The target was a type II toxin-antitoxin system death-on-curing family toxin from Thiothrix.

Target sequence: MMEFVLLTVEDVEYLHEQVLYPGELVGFAGDKSLAGVLARVENRLAYGLLSDVFELAATYAVVLAVGHVFNDGNKRTAFAAMNISLVLNGIEPTFDVMEAADLMVKAAQGHMDEPALAEWLRQQVYPTA

Starting antibody Fv, numbered sequentially along each chain: VH: EVQLVQSGAEVKKPGESLKISCKASGYNFTYHIIGWVRQMPGKGLEWMGIIEPGKSVIRYSPSFQGQVTISADKSISTAYLQWSSLKASDTAMYYCARQNSTTDDVDYWGQGTLVTVSS VL: DIQMTQSPSSLSASVGDRVTITCQASQDIIDHLNWYQQKPGKAPKLLIYDATDLETGVPSRFSGSGSGTDFTLTISSLQPEDIATYYCQQSKYFNKMTFGQGTKVEIK

Computed backbone of the complex, before any changes:
């Protein structure tokens, strides 16, 4: 089993607070569970479904973007979690932030799968793969 | 459009082998887990096991471990369920089921394959 | 192995009635609980995922609630086309994404 540095509920709550604009609501959307969303990442690891850090980061991005666990800042939190998971696991993000933001919009709409986003991340860091 | 098209109905005798298929189209076959679901006549749904074709990860529900084989052929986007020796109690409808890659619910079902095993 | 217990096993209700079906997991599954509708001769159809989220195209009279081990599917005003068998399913444990026994709903 590969060892990855994982994000905790507390880590993601902190990221959420850091990405909010003035006037936006802190906290959860009431009927959603951040622990439940993050458990999807841990399950994929337990079943051998994540092969590298790019798949890990992409999974955080998609489950948080789709999960709608916060009142505001869901896509921005997902993007932050993606970036931080790469950094904590030794990968410096080298991709265009605007292009990544567009992919987060697609992910939140259900138009981007985790494997597709992982491949995009991998190509951005290692473009001559 | 995502589709899961299963092989046709089968009439078999006890002890015979069988391999049924589920051909996927409309998405990247290696991006989604495919599960198999049994429904015995007049009974509920039973999850049998899964395959993730991209990584070749296969897992069985405990009551089906050793009873069936789940496999896939990525080159033709097809998942399989097979028995080496059928029993009369294998008479059932069998569904293939695609898991949503994010929320893990079944978002698409095959039409079902009726397997009848009788002497 | 995770047991999913639905209650009741069957019910009859009148058009317009509020119908409630319960599902109990033998272990904490957080909110990884899905509800499906199956009409005779058809494959099941997803109604609700993540315990409370309504699938696209499903009428708003369907709703889900609960977390942990206790979950509820509610039909706020039963319609004739809601005659079906309803199944809960846990999706926290992939190799045993266990279904409940089903609840058959009929119109009086």
């Amino acid at each position: 089993m590969m060892e990855f540095v994982l994000l905790t509920v507390e880590d993601v709550e902190y990221l959420h607070e850091q990405v909010l604009y003035p006037g936006e609501l802190v906290g959860f959307a009431g009927d959603k569970s951040l622990a439940g969303v993050l458990a999807r990442v841990e399950n994929r690891l337990a079943y051998g479904l994540l092969s590298d850090v790019f798949e890990l980061a992409a999974t955080y991005a998609v489950v948080l973007a789709v999960g709608h666990v916060f009142n505001d800042g869901n896509k921005r939190t997902a993007f932050a979690a993606m970036n931080i998971s790469l950094v904590l696991n030794g990968i410096e993000p080298t991709f265009d932030v605007m292009e990544a933001a567009d992919l987060m919009v697609k992910a939140a709409q259900g138009h981007m799968d985790e494997p597709a986003l992982a491949e995009w991340l991998r190509q951005q860091v290692y473009p001559t793969a | 459009e995502v589709q899961l098209v299963q092989s046709g109905a089968e009439v078999k005798k006890p002890g015979e082998s069988l391999k049924i298929s589920c051909k996927a189209s409309g998405y990247n076959f290696t991006y989604h887990i495919i599960g198999w679901v049994r429904q015995m006549p007049g009974k509920g749904l039973e999850w049998m096991g899964i395959i993730e074709p991209g990584k070749s990860v296969i897992r069985y529900s405990p009551s089906f471990q050793g009873q069936v084989t789940i496999s896939a052929d990525k080159s033709i986007s097809t998942a399989y369920l097979q028995w080496s020796s059928l029993k009369a109690s294998d008479t059932a409808m069998y569904y293939c089921a695609r898991q949503n890659s994010t929320t893990d619910d079944v978002d698409y079902w095959g039409q079902g394959t009726l397997v009848t095993v009788s002497s | 192995d995770i047991q999913m217990t639905q209650s009741p096993s069957s019910l009859s209700a009148s058009v317009g009635d509020r119908v409630t079906i319960t599902c109990q997991a033998s272990q904490d599954i957080i909110d990884h609980l899905n509800w499906y509708q199956q009409k005779p001769g058809k494959a099941p159809k997803l109604l609700i995922y993540d315990a409370t989220d309504l699938e696209t195209g499903v009428p708003s009279r369907f709703s889900g609630s609960g977390s942990g081990t206790d979950f509820t599917l509610t039909i706020s005003s039963l319609q004739p086309e809601d005659i079906a068998t309803y199944y809960c399913q846990q999706s926290k444990y992939f190799n045993k994404m266990t279904f409940g026994q089903g609840t058959k709903v009929e119109i009086k």

All structures and binding outcomes described here were computed, and none has been tested by experiment.

Under the heavy-chain substitution H:T103D, predicted affinity for the target fell sharply. This CDR-H3 position hydrogen-bonded to target R40 through its backbone both before and after the change. An aspartate might seem a natural partner for that arginine, but no salt bridge formed, and nearby H:S101 lost its hydrogen bond to target D113. The loop had probably taken on a charge that it could not pair.

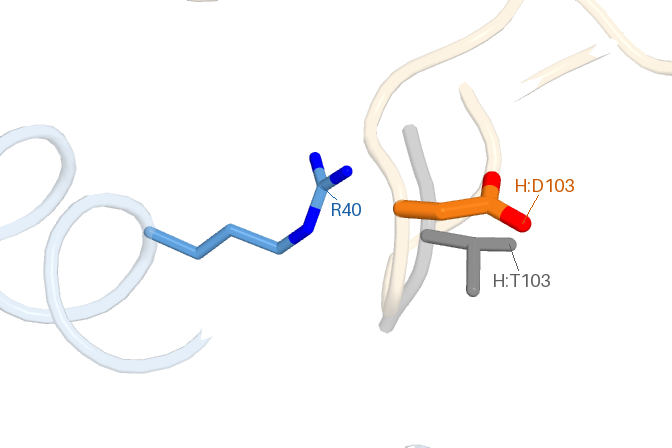
H:T103D is shown beside target R40, with the old side chain in gray, the new one in orange and the target in blue. Here and below, any dashes link polar atoms that lie close in one sampled model; a bond that most other predictions lack is treated as absent in the text.

According to the models, the light-chain substitution L:I30Y appeared to boost binding. The isoleucine in CDR-L1 had rested against target G36, whereas the tyrosine spread across A35, G36 and A39. Such small residues leave a flat patch on a helix, which an aromatic ring plausibly covered better than a branched side chain. L:T52 also gained a hydrogen bond to target K32. This mutant became the parent, the design on which further substitutions were made.

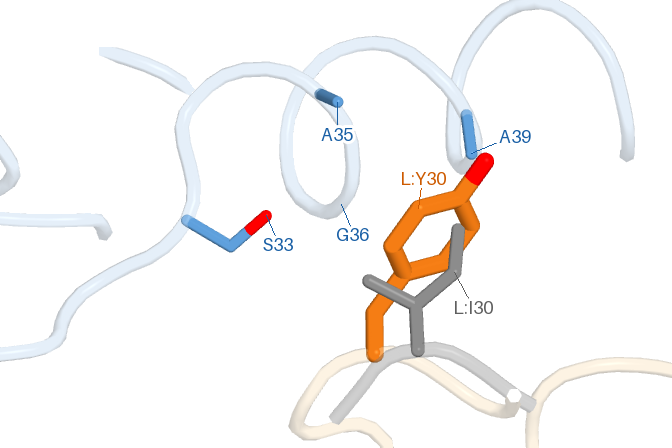
L:I30Y is shown with target S33, A35, G36 and A39.

The mutant combining H:K55R and H:T103D was expected to lose a great deal of affinity. In CDR-H2, the arginine kept the lysine's packing against target L49 and its salt bridge to E55, and added hydrogen bonds to S51 and the L49 backbone. H:D103 again bonded to target R40 only through its backbone, and H:Y31 lost contact with target D113. Given its earlier result alone, the aspartate was the likely cause, and the value of the arginine remained unknown.

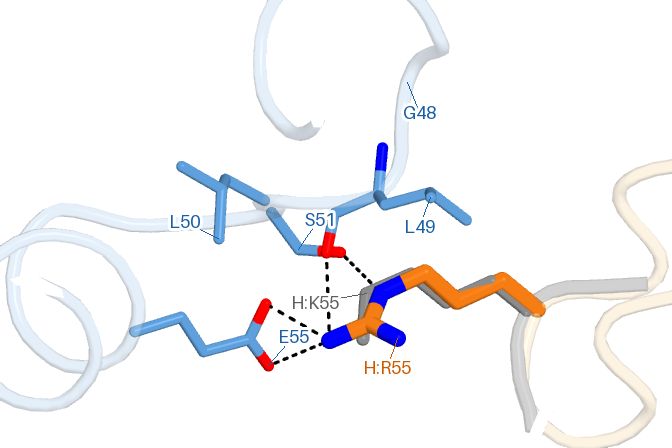
H:K55R is shown with target G48, L49, L50, S51 and E55.

Introduced into the parent, L:T52N and L:N95D produced a predicted gain in binding, and both were carried forward. In CDR-L2, the asparagine hydrogen-bonded to target K32 as the threonine had. In CDR-L3, the aspartate stayed against target Y47 but lost the hydrogen bond to it, while L:Y30 drew away from target A39. These contacts did not explain the gain. Extra negative charge may have suited a target face bearing R40 and R44, but neither substitution was tested alone.

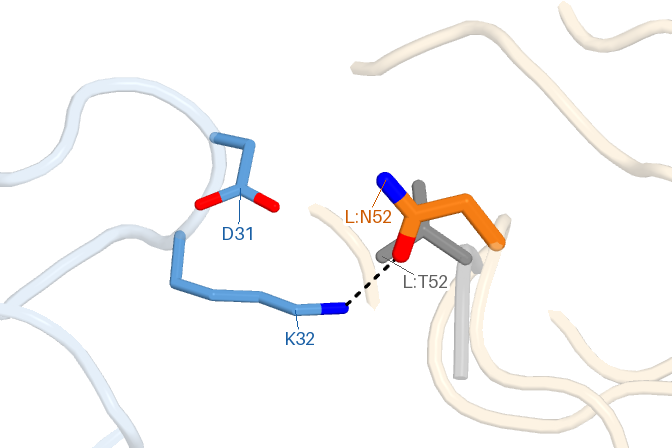
L:T52N is shown next to target D31 and K32.

In the mutant carrying H:Y31R and H:D104N, modeled recognition of the target was far poorer. The CDR-H1 tyrosine had lain across target D113, P115 and A116, whereas the arginine reached only P115. In CDR-H3, replacing the aspartate with its neutral amide exchanged salt bridges to target R40 and R44 for a hydrogen bond to R44. H:S101 also lost its bond to target D113, although the L:S91 backbone gained one to target R40. Both the reduced packing and the missing charge could have contributed.

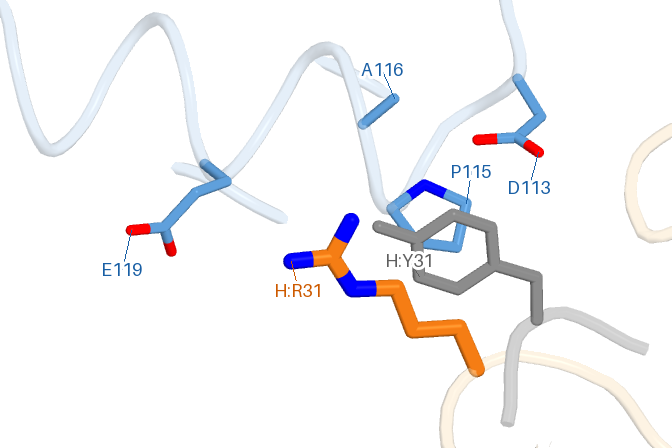
H:Y31R is shown with target D113, P115, A116 and E119.

With H:I33F and L:D95W, computed affinity went down. Both larger side chains made more contact: the CDR-H1 phenylalanine settled against target L49, which the isoleucine had only grazed, and the tryptophan reached target N43 as well as Y47. However, L:H32 lost a hydrogen bond to target R40, and the negative charge of L:D95 was gone. The added aromatic bulk apparently did not make up for what it disturbed, though the contacts left the cause uncertain.

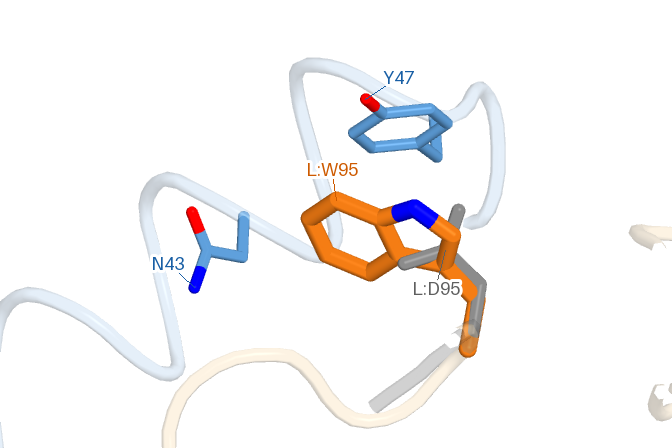
L:D95W is shown against target N43 and Y47.

In the predictions, H:N100H appeared to be neutral. Neither asparagine nor histidine made a lasting contact with the target from this CDR-H3 position, which probably explained why the exchange mattered so little. The parent was retained.

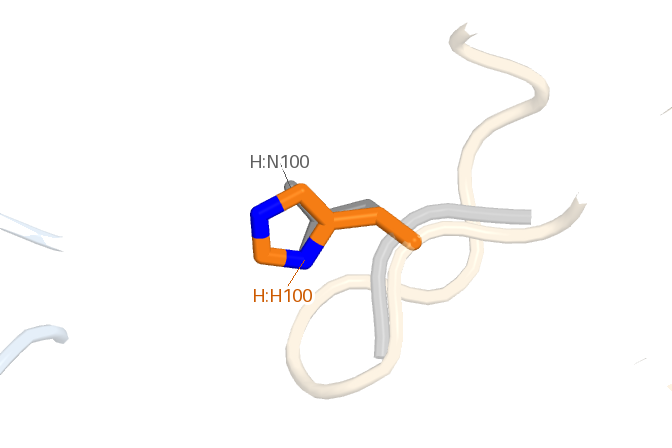
H:N100H is shown with no target residue near enough to be drawn.

The mutant with H:K55L and H:R59I was predicted to lose affinity. The leucine lay against target L49 and S51 but could not replace the lysine's salt bridge to E55, while the isoleucine contacted target Y47 as the arginine had. Elsewhere, L:Y30 regained target A39, but H:Y31 lost target D113, and L:H32 lost its packing against target G36 and its hydrogen bond to R40. Making CDR-H2 more hydrophobic may have cost a useful polar interaction, although the changes extended well beyond that loop.

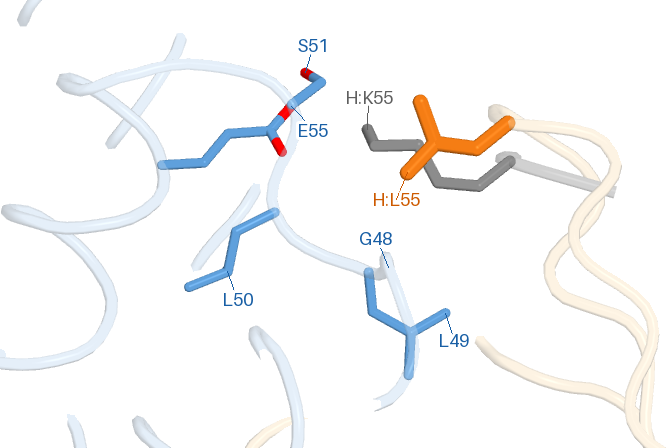
H:K55L is shown with target G48, L49, L50, S51 and E55.

Placed in the parent, H:Y31H and H:E52H produced a gain in modeled binding, and this mutant became the new parent. H:H31 gave up the tyrosine's contact with target A116 but kept a ring against D113 and P115 and added a hydrogen bond to D113. In CDR-H2, H:H52 met target L49 as the glutamate had, and a largely neutral ring may have suited that leucine better than a carboxylate. The gain came despite the loss of hydrogen bonds from H:S101 to target D113 and from L:H32 to target R40, so neither bond seemed essential. Credit could not be assigned to either histidine alone.

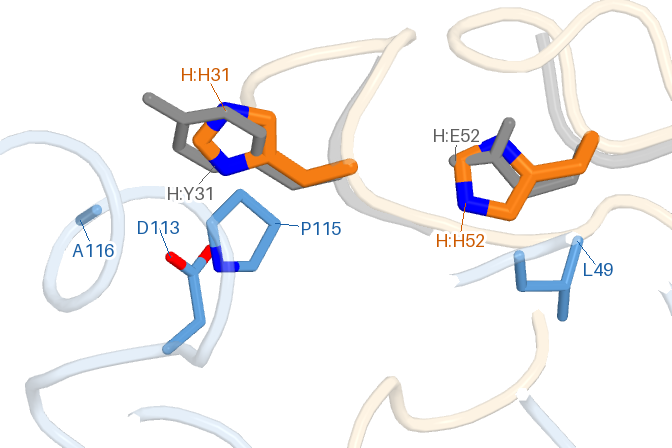
H:Y31H and H:E52H are shown with target L49, D113, P115 and A116.

In the mutant bearing H:I33V and L:Y30R, predicted recognition was much poorer. The shorter valine lost the isoleucine's faint contact with target L49. The tyrosine had covered target S33, A35 and G36, but the arginine touched only A35, and L:F94 also lost contact with target R44. A flexible, charged chain was probably a poor replacement for a ring on this flat patch, though the valine may have shared the blame.

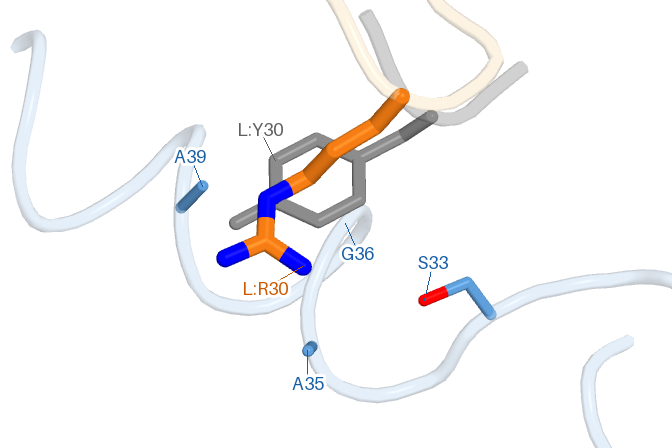
L:Y30R is shown with target S33, A35, G36 and A39.

Under H:D104Q and L:F94W, expected affinity declined. The glutamine only brushed target R44, with which the aspartate had formed a salt bridge. In CDR-L3, the tryptophan kept target Y47 and L49 but, despite its size, lost the phenylalanine's contacts with N43 and R44. The backbone hydrogen bond to target R40 shifted from H:T103 to H:T102, and L:Y30 reached target A39. Both substitutions reduced contact with target R44, a plausible common reason for the decline.

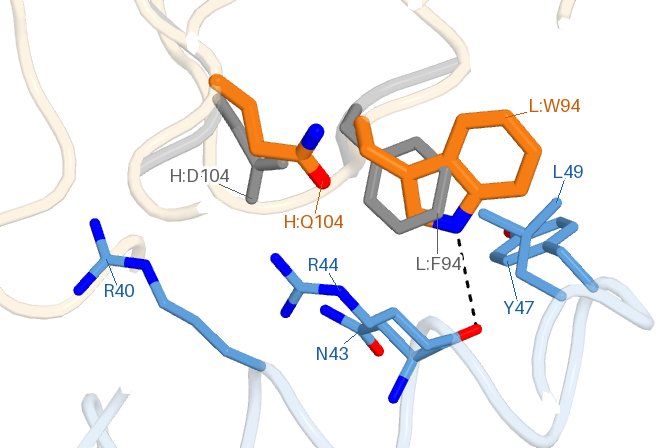
L:F94W and H:D104Q are shown with target R40, N43, R44, Y47 and L49.

As modeled, H:K55L together with H:R59M appeared to compromise binding. The methionine sat against target Y47, which the arginine had scarcely reached in this parent. The leucine kept the contact with target L49 but gave up the lysine's hydrogen bond to S51 and salt bridge to E55. No contacts changed elsewhere, which strengthened the suspicion that H:55 needed a polar tip, although leucine was never tested without a change at H:59.

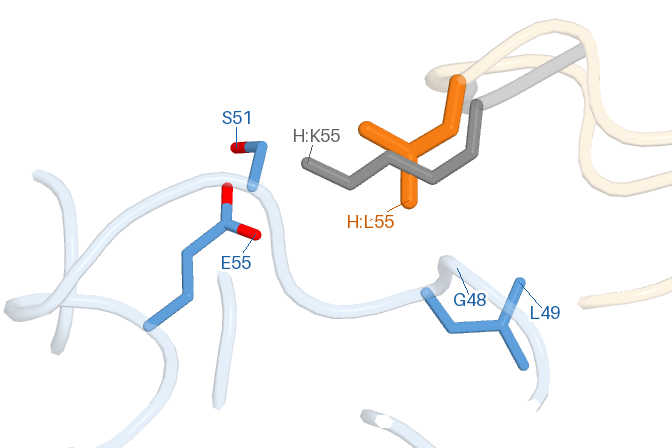
H:K55L is shown beside target G48, L49, S51 and E55.

The mutant pairing H:D104G with L:Y30D was predicted to suffer a large loss of affinity. Glycine removed the salt bridge to target R44 and made no stable contact in its place. The CDR-L1 aspartate kept only target G36 from the patch that the tyrosine had covered. L:F94 also slipped off target L49, while L:H32 recovered its hydrogen bond to target R40. The loss probably reflected the missing charge pair, the missing ring or both.

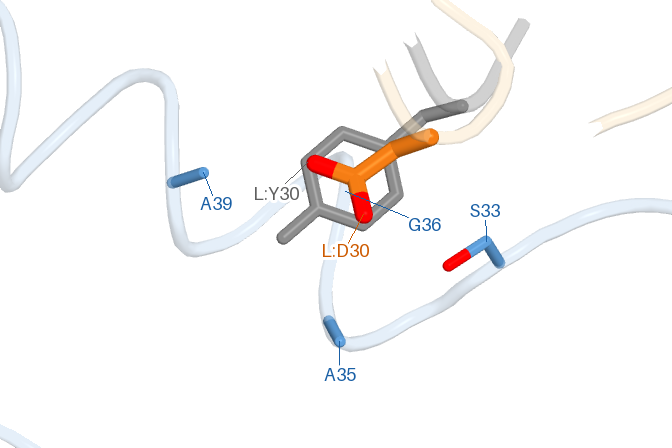
L:Y30D is shown with target S33, A35, G36 and A39.

Introduced into the parent, H:K55Y and L:D95L produced essentially no net change in predicted binding and were not kept. The tyrosine lay against target L49 and hydrogen-bonded to its backbone and to E55, in place of the lysine's bond to S51 and salt bridge to E55. The leucine stayed against target Y47 without the hydrogen bond that L:D95 made in this parent. The backbone bond to target R40 again moved from H:T103 to H:T102. Tyrosine may have stood in for lysine because it also combines a nonpolar body with a polar tip, though opposing effects of the two substitutions could have cancelled.

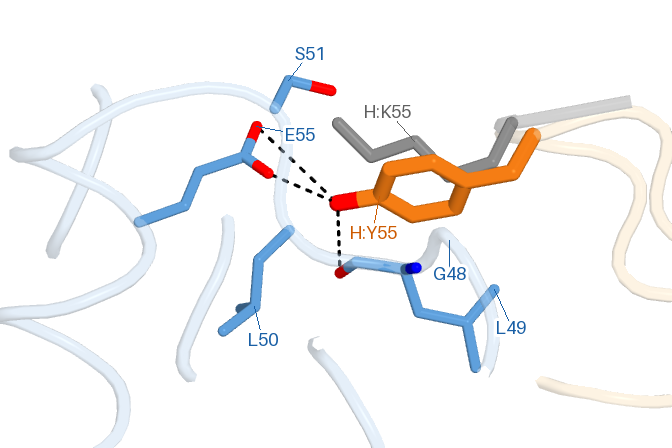
H:K55Y is shown with target G48, L49, L50, S51 and E55.

The best design carried H:Y31H, H:E52H, L:I30Y, L:T52N and L:N95D. It was predicted to bind far better than the starting Fv, and its interface was modeled with confidence.

Final sequence: VH: EVQLVQSGAEVKKPGESLKISCKASGYNFTHHIIGWVRQMPGKGLEWMGIIHPGKSVIRYSPSFQGQVTISADKSISTAYLQWSSLKASDTAMYYCARQNSTTDDVDYWGQGTLVTVSS VL: DIQMTQSPSSLSASVGDRVTITCQASQDIYDHLNWYQQKPGKAPKLLIYDANDLETGVPSRFSGSGSGTDFTLTISSLQPEDIATYYCQQSKYFDKMTFGQGTKVEIK

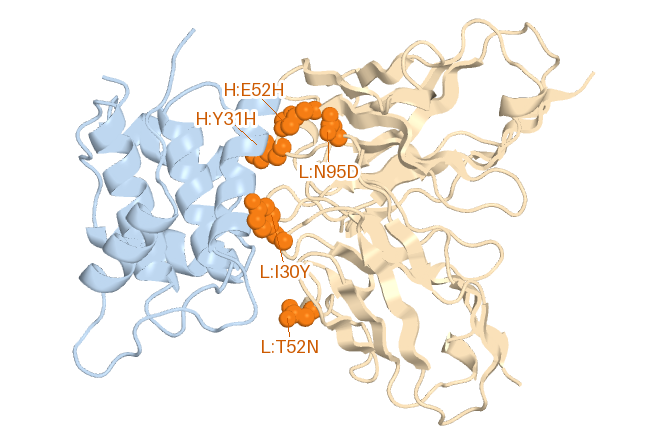
The whole final complex is shown with the target in pale blue, the binder in pale orange and the side chains that differ from the start as orange spheres.

Overall, the predictions favored a binder that met the target's basic residues with well-placed acids: H:D104 against R44, L:D50 against R40 and L:D53 against K32, supported by hydrogen bonds from L:N52 to target D31 and K32. The small polar residues H:S101, H:T102 and H:T103 supplied backbone bonds to the target arginines. H:S101 and H:T102 also bonded to target E114, and H:T102 rested on target V62, V63 and V66. Several of these positions were never varied, so their importance was inferred from contacts alone.

Around this center, the predictions favored rings. The clearest case was tyrosine at L:30 over target A35 and G36, the only improvement traced to a single substitution. The best design also placed L:F94 across target N43, R44, Y47 and L49, H:H31 against target D113 and P115, and H:H52 against target L49. H:55 appeared to need a side chain that could lie along target L49 while offering a polar group to E55. At L:95, aspartate beside target Y47 accompanied a gain, but leucine seemed tolerable.

The predictions argued most directly against aspartate at H:103. With less certainty, because the substitutions came in pairs, they also disfavored removing the acid at H:104, putting a charged residue at L:30 or arginine at H:31, and making both H:55 and H:59 hydrophobic. Extra bulk was no reliable route to better predicted binding either, as the mutants with tryptophan at L:94 or L:95 both fell behind their parents.